# Mutations in an antibody Fv modelled against a BrnT family toxin

Target, a BrnT family toxin from Actinomycetota: MEIHSSALKHGVAVEDIEHAVRNAMVTDELDDDLRLYVGATRSASLLEVIVVVRGGKRSELAIHAKPMRKKYRRLLAGG

Starting Fv, with heavy and light chains each numbered sequentially: VH: EVQLVESGGGLIQPGGSLRLSCVVSGFTFSLSGMSWIRQAPGKGLEWVSVIASNLRTFYADSVKGRFTISRDSSQNTLYLQMNSLRAEDTAVYYCARGQNYFRAWGQGTLVTVSS VL: DIQMTQSPSPLSASVGDRVTITCQASQDVGDSLNWYQQKPGKAPKLLIHDTTSLHAGVPSRFSGSGSGTDFTFTISSLQPEDIATYYCQQDFSDTLTFGGGTKVEIK

Co-folded model of the target and the binder:
């Protein structure tokens, strides 16, 4: 997975973005070949990561990463 | 092209049961949240249920305990099992792609609950 | 549940008018507010998500603003094809709720 510079603007480390996507707890298919991943950093804080999933070129590209908003909390474990 | 096609609506007596189906294509179903939204004739939109990509389910209070959302990813099909139907469940039921906001909608299927 | 109150309803305007619809939440929903269009006899369509983000293919005459409890949806220049009912919807809480809708008519 490649990391675009736009994904770093909230101060999230590359290794934490990769960890959150690899260990995603919930996903969603968005518009225009975008995918949402919600997952934990290496220190267990929660991230939203937006990834471009492109045909023709198989590389995923993370374009956005920030602390998870409260609206995704209900989708996580804790039943 | 994203497509969602609902079926299974019809006329049913109060206390009866129906199962709605929604066949989908054009996106990765197993990675997507899916929802049911309903609209009573001449009325506004009401969210009914969601199944998240991690298979967790949520229900509006008005249907909790009576309705069950489920999915079969091998058939690209979303279901809504509706039990103990009441007159106030009469509505067009829409299948929608999304777990928070609804990016694509089917045409809807009409459920009428009447004696 | 979070109550969503829309105004005005209904609304009558002329082609080319600026149309403004407001949506008020009964509690703070941050930026977790979405807007939909429903034309007569059709399924709803997403216009705006997360208060300000236009959904793909939505014309730029549509815009959204606000935060917390007070939100505004604007059509900068009303077109004949914009005859529809418009709904706000919050996705902040565990239970998702819609506003009552605003029917926009061309006079």
């Amino acid at each position: 997975m490649e990391i675009h510079s736009s994904a770093l603007k909230h101060g999230v480390a590359v290794e934490d973005i990769e960890h959150a996507v690899r260990n995603a707890m919930v996903t969603d298919e968005l518009d225009d070949d975008l995918r949402l991943y919600v997952g934990a950093t290496r220190s267990a804080s929660l991230l939203e990561v937006i990834v471009v999933v492109r045909g023709g070129k198989r590389s995923e590209l993370a374009i956005h990463a920030k602390p998870m908003r409260k609206k995704y909390r209900r989708l996580l474990a804790g039943g | 092209e994203v497509q969602l096609v609902e079926s299974g609506g019809g006329l049913i007596q109060p206390g009866g049961s129906l199962r709605l189906s929604c066949v989908v294509s054009g996106f990765t179903f197993s990675l997507s949240g899916m929802s049911w939204i309903r609209q009573a004739p001449g009325k506004g939109l009401e969210w009914v249920s969601v199944i998240a990509s991690n298979l967790r389910t949520f229900y509006a209070d008005s249907v909790k305990g009576r309705f069950t959302i489920s999915r079969d990813s091998s058939q690209n099909t979303l279901y809504l099992q509706m039990n103990s139907l009441r007159a106030e469940d009469t509505a067009v039921y829409y299948c929608a792609r999304g777990q928070n906001y609804f990016r694509a909608w089917g045409q809807g299927t009409l459920v009428t609950v009447s004696s | 549940d979070i109550q969503m109150t829309q105004s005005p309803s209904p609304l009558s305007a002329s082609v080319g008018d600026r149309v403004t619809i407001t949506c008020q939440a009964s509690q703070d929903v941050g930026d977790s507010l979405n807007w939909y269009q429903q034309k007569p006899g059709k399924a709803p369509k997403l216009l705006i998500h997360d208060t300000t983000s236009l959904h793909a293919g939505v014309p730029s005459r549509f815009s959204g603003s606000g935060s917390g409890t007070d939100f505004t949806f604007t059509i900068s220049s009303l077109q004949p094809e914009d005859i529809a009912t418009y709904y706000c919807q919050q996705d902040f809480s565990d239970t998702l709720t819609f506003g009552g809708g605003t029917k926009v008519e061309i006079k």

All structures and effects described here come from computation and remain unverified predictions.

## Step 1

For the light S32→N + D50→S + F92→Y variant, predicted affinity fell relative to the template, initially the starting Fv. In CDR-L2, light D50 had formed salt bridges with target R69 and K71, which the short, neutral serine only grazed. Light Y92 added a hydrogen bond to target K70, while light N32 remained peripheral. The lost charge pairing probably outweighed the new bond, and the template was kept.

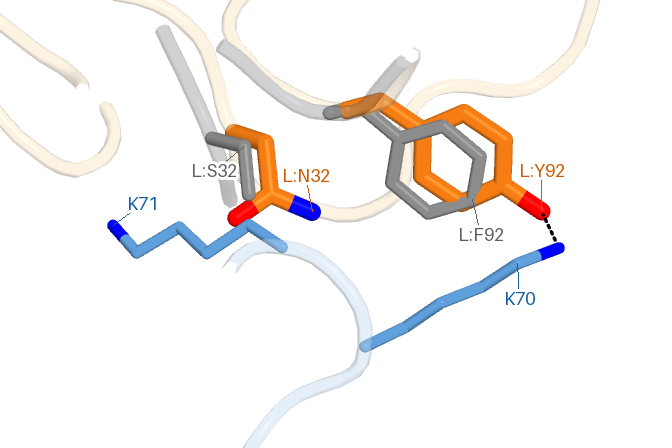
Light F92→Y and S32→N near target K70 and K71, with old side chains gray, new ones orange and target residues blue. These views use one predicted model apiece and draw its polar contacts as dashes; only those that persist from model to model count as bonds in the text.

## Step 2

Predicted affinity after light F92→L + D94→N stood above that of the template. Both positions lie in CDR-L3. Light L92 retained the phenylalanine's packing on target K70 and also reached K71. Light D94 had rested against target R74 without a salt bridge, and asparagine packed there too, suggesting that the charge was dispensable. Both mutations were carried forward.

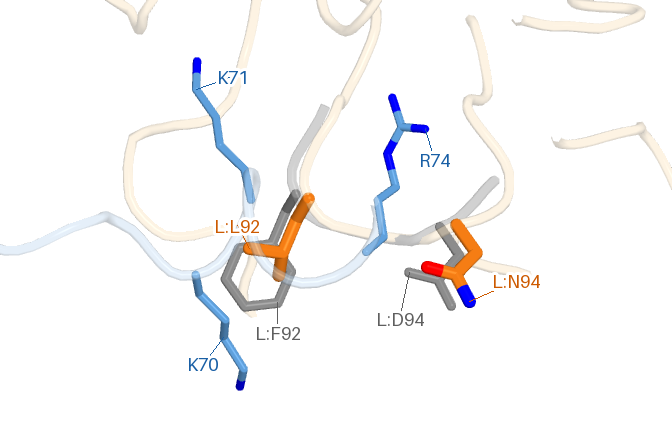
Light F92→L and D94→N with target K70, K71 and R74.

## Step 3

With heavy L31→R + F58→V, the Fv was predicted to bind more tightly than the template. In CDR-H1, heavy R31 preserved the backbone hydrogen bonds to target T27 and D28 and added packing on E29, although it placed a positive charge beside target R35. Heavy V58 gave up the phenylalanine's packing on target R74 and L75. Meanwhile, heavy A52 settled against target L75, and the light N94 backbone bonded to target R74. These mixed changes did not clearly explain the gain. The variant became the template.

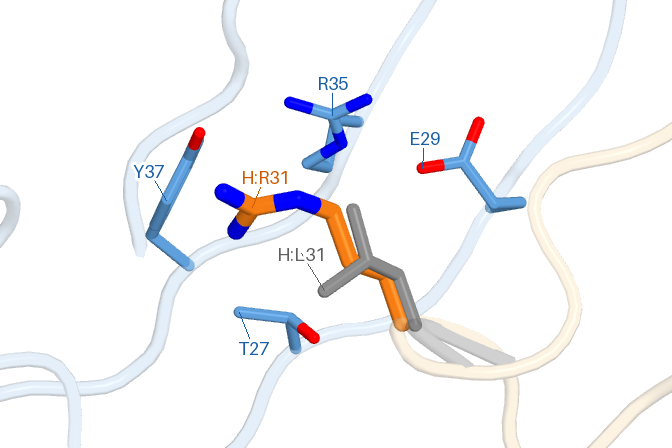
Heavy L31→R with target T27, E29, R35 and Y37.

## Step 4

Following heavy R31→N + light D91→S, the complex showed greatly impaired predicted binding. Heavy N31 kept the backbone bonds and added hydrogen bonds to target E29. In CDR-L3, however, light S91 could not replace the aspartate's salt bridge to target K71, and the bridge from light D50 to target R69 also disappeared. Weaker pairing with this basic patch was the likelier cause, and neither mutation was retained.

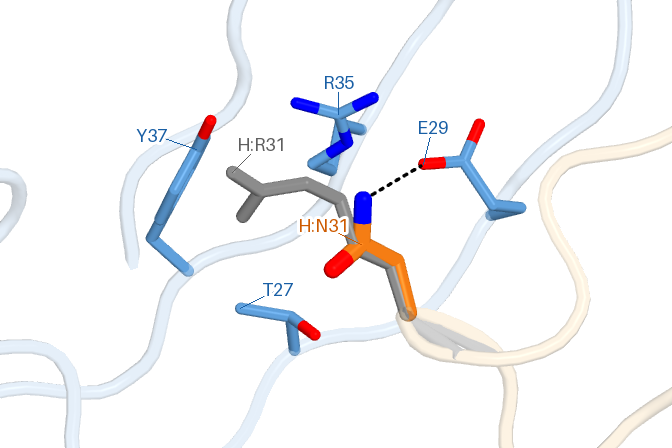
Heavy R31→N with target T27, E29, R35 and Y37.

## Step 5

For heavy V50→W + light H49→A, the predicted verdict was worsened binding. The tryptophan, in CDR-H2, packed on target R74 and L75, which valine had scarcely reached. The light framework mutation removed a marginal contact with target D31. Despite new hydrogen bonds elsewhere, heavy N100 lost its hold on target K71 and Y72, and heavy A52 left target L75. The bulky ring may have displaced neighbouring contacts. The template stood.

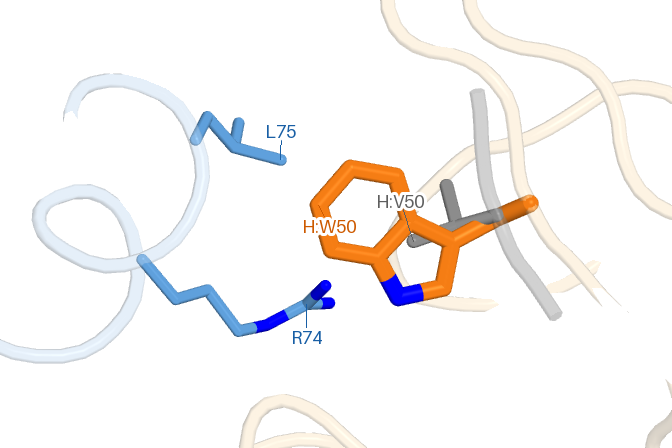
Heavy V50→W with target R74 and L75.

## Step 6

For the heavy Y101→F + light S93→A variant, predicted affinity stayed about level with the template. Each mutation removed a hydroxyl from a CDR3 residue at the fringe, heavy Y101 near target L30 and light S93 near target R74. Contacts elsewhere were both gained and lost. Neither hydroxyl appeared important, and the template was unchanged.

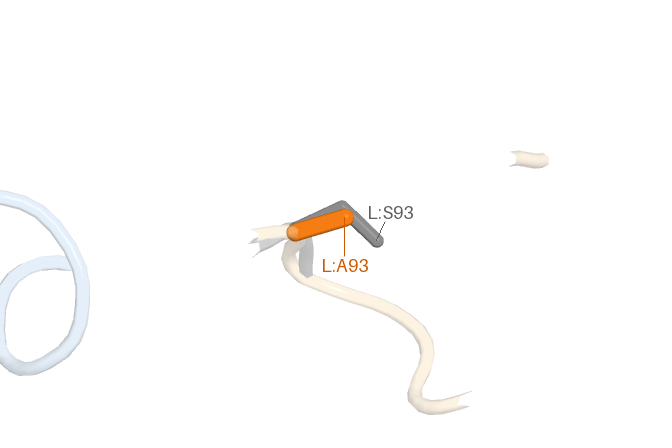
Light S93→A, with no target residue close enough to be drawn.

## Step 7

Predicted affinity after light D50→V + S93→Y + L96→I stood below that of the template. Light Y93 gained packing on target K70 and a backbone hydrogen bond to R74, and light I96 packed on target R74 as leucine had. Light V50, however, lost the salt bridges to target R69 and K71. As in step 1, removing this carboxylate plausibly cost more than the additions returned, and the variant was dropped.

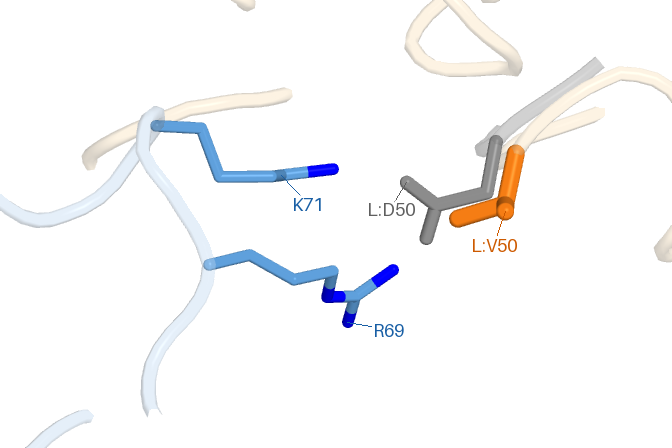
Light D50→V with target R69 and K71.

## Step 8

With heavy T28→W + R97→K + G98→R, the Fv was predicted to bind far more loosely. Heavy T28 had packed on target E29, heavy R97 had bonded to the backbone of target E29 and L30, and heavy G98 had lain near target D28. The variant could not be placed reliably, so its contacts were unknown. Crowding by the tryptophan or the new CDR-H3 arginine was one possible cause. The template was retained.

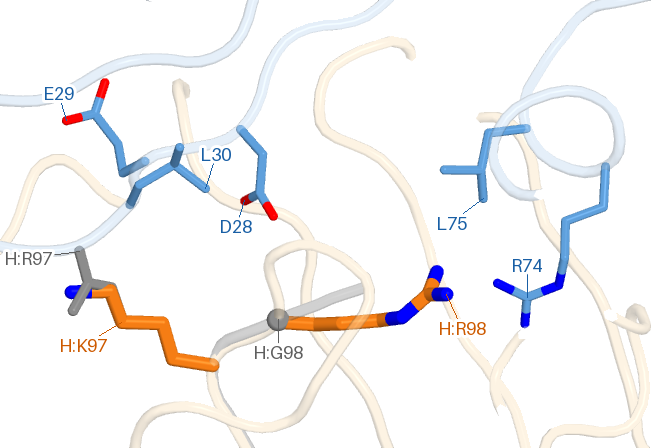
Heavy R97→K and G98→R laid onto the template's pose, with target D28, E29, L30, R74 and L75.

## Step 9

Following heavy V50→Q + heavy R56→D + light N94→D, the complex showed severely impaired predicted binding. In the template, all three residues faced target R74, with heavy R56 bonding to its backbone and packing on target L75. The variant's binding geometry was too uncertain to interpret. Aspartate cannot reproduce arginine's reach or backbone bonding, which may have mattered despite the nearby positive charge. None of the mutations was kept.

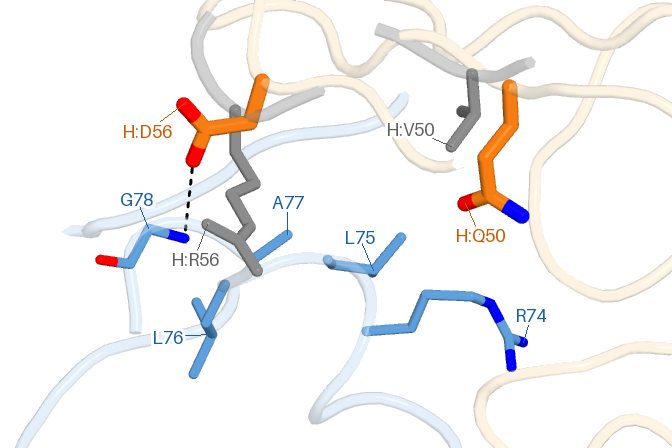
Heavy R56→D and V50→Q with target R74, L75, L76 and A77.

## Step 10

The prediction for light S32→T + D50→E + L96→F was worsened binding. Light E50 maintained the salt bridges to target R69 and K71, light T32 gained packing on target K71, and light F96 still packed on target R74. Although heavy R103 lost its hydrogen bond to the target E29 backbone, the contacts offered no clear explanation. The template remained.

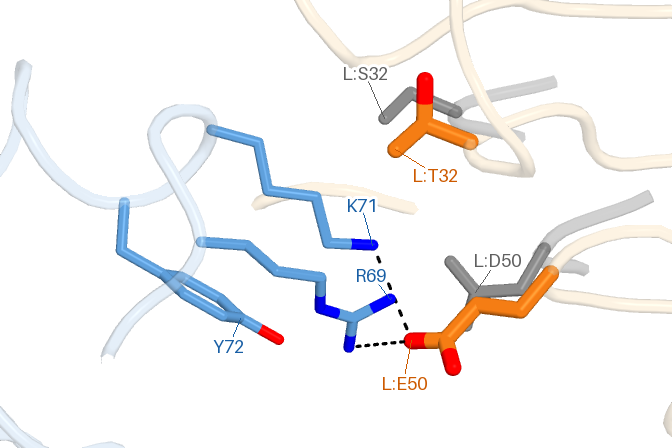
Light D50→E and S32→T with target R69, K71 and Y72.

## Step 11

For the heavy S53→L + N54→R variant, predicted affinity fell sharply relative to the template. These CDR-H2 residues had secured a target strand: heavy S53 hydrogen-bonded to the side chain and backbone of target T27, and heavy N54 to the backbone of target M25 and L75. Leucine merely packed on T27, and arginine only brushed target A24. Heavy R31 also lost its backbone bonds to target T27 and D28. The site apparently suited short polar side chains, and the variant was discarded.

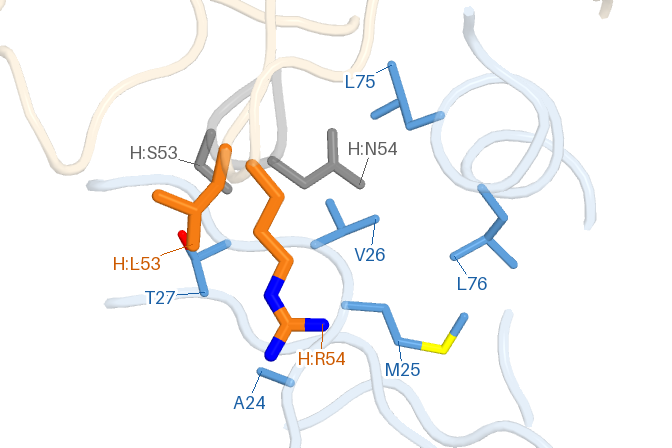
Heavy N54→R and S53→L with target A24, M25, V26, T27 and L75.

## Step 12

Predicted affinity after heavy S53→A + light D50→E stood below that of the template. Lacking a hydroxyl, heavy A53 lost the hydrogen bonds to target T27, and the heavy R31 backbone shifted its bonding from target T27 and D28 to E29. Light E50 paired with target R69 but no longer with K71. Either mutation could have contributed, and neither was adopted.

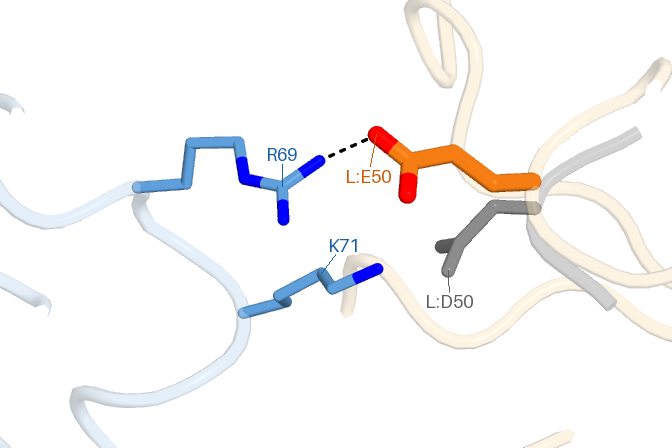
Light D50→E with target R69 and K71.

## Step 13

With heavy S53→T + light H55→S, the Fv was predicted to bind more loosely. Threonine preserved the hydrogen bonds to target T27, yet the heavy R31 backbone again shifted toward target E29, suggesting that even an added methyl disturbed the fit. In CDR-L2, light S55 lost the histidine's hydrogen bond to target D31, an equally plausible cause. The template was kept.

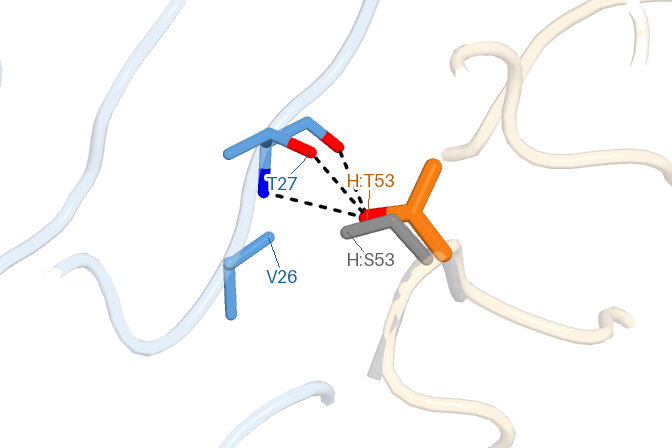
Heavy S53→T with target V26 and T27.

## Step 14

Following heavy R31→L + heavy R97→K + light N94→V, the complex showed improved predicted binding. Restoring heavy L31 kept the backbone bonds and packing while removing the like charge beside target R35. Heavy K97 still bonded to the target E29 backbone, though not to L30, so lysine alone was unlikely to explain step 8. Light V94 kept the backbone bond to target R74 and added packing there. Reduced repulsion and better packing may both have helped, and all three mutations entered the template.

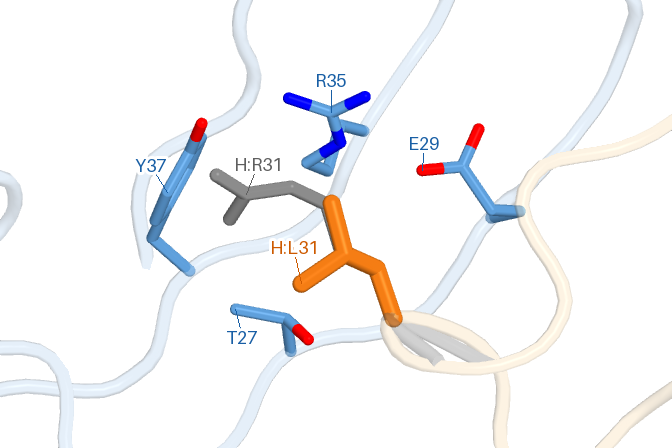
Heavy R31→L with target T27, E29, R35 and Y37.

## Step 15

For heavy S53→Y + light L96→Q, the predicted verdict was much worse binding. Light Q96 added a hydrogen bond to target R74. Heavy Y53 packed on target V26 and T27 but forfeited the serine's hydrogen bonds, and heavy L31 lost its backbone bonds to target T27 and D28. Every replacement of heavy S53 had coincided with this disruption in CDR-H1, pointing to a tight size constraint. The variant was not retained.

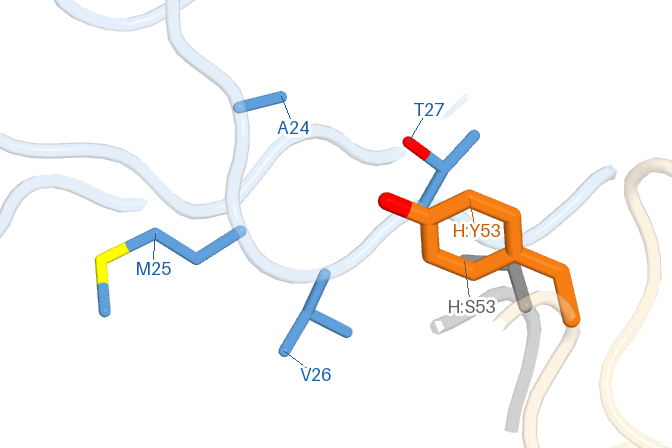
Heavy S53→Y with target A24, M25, V26 and T27.

## Final design and target preferences

The best design came from step 14 and differed from the start by heavy F58→V + R97→K and light F92→L + D94→V. It was predicted to bind far better than the starting Fv, with a confidently modelled interface.

Final sequence: VH: EVQLVESGGGLIQPGGSLRLSCVVSGFTFSLSGMSWIRQAPGKGLEWVSVIASNLRTVYADSVKGRFTISRDSSQNTLYLQMNSLRAEDTAVYYCAKGQNYFRAWGQGTLVTVSS VL: DIQMTQSPSPLSASVGDRVTITCQASQDVGDSLNWYQQKPGKAPKLLIHDTTSLHAGVPSRFSGSGSGTDFTFTISSLQPEDIATYYCQQDLSVTLTFGGGTKVEIK

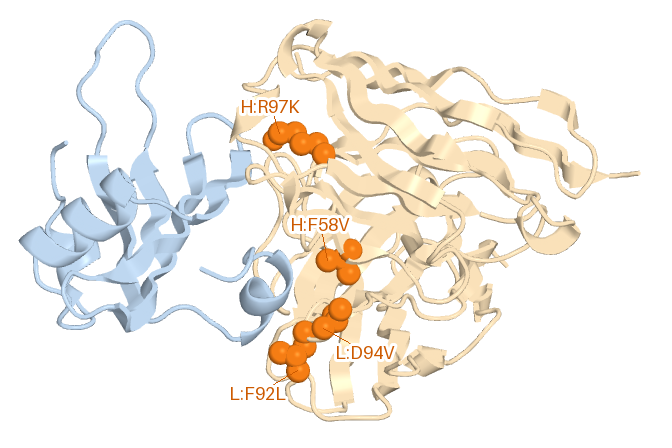
The final complex, with the target pale blue, the binder pale orange and side chains that differ from the start as orange spheres.

Because mutations were always combined, individual preferences were inferred. Along the target strand from M25 to D31, the predictions favored hydrogen bonding from small, polar heavy S53 and N54 and from the backbone of heavy L31 and G33. Basic heavy K97 and R103 suited target D28 and E29, and light H55 supplied a hydrogen bond to target D31.

At target R69 and K71, the predictions favored short acidic side chains, notably light D50 and D91. Target K70 and R74 were instead met by aliphatic packing from light L92, V94 and L96, while heavy A52, R56 and Q99 covered target L75.

The predictions disfavored replacing heavy S53, neutralizing light D50 or D91, lengthening light D50, and, less certainly, adding bulk at heavy V50 or G98 or acid at heavy R56. New contacts generally did not compensate for losing the strand hydrogen bonds or the salt bridges.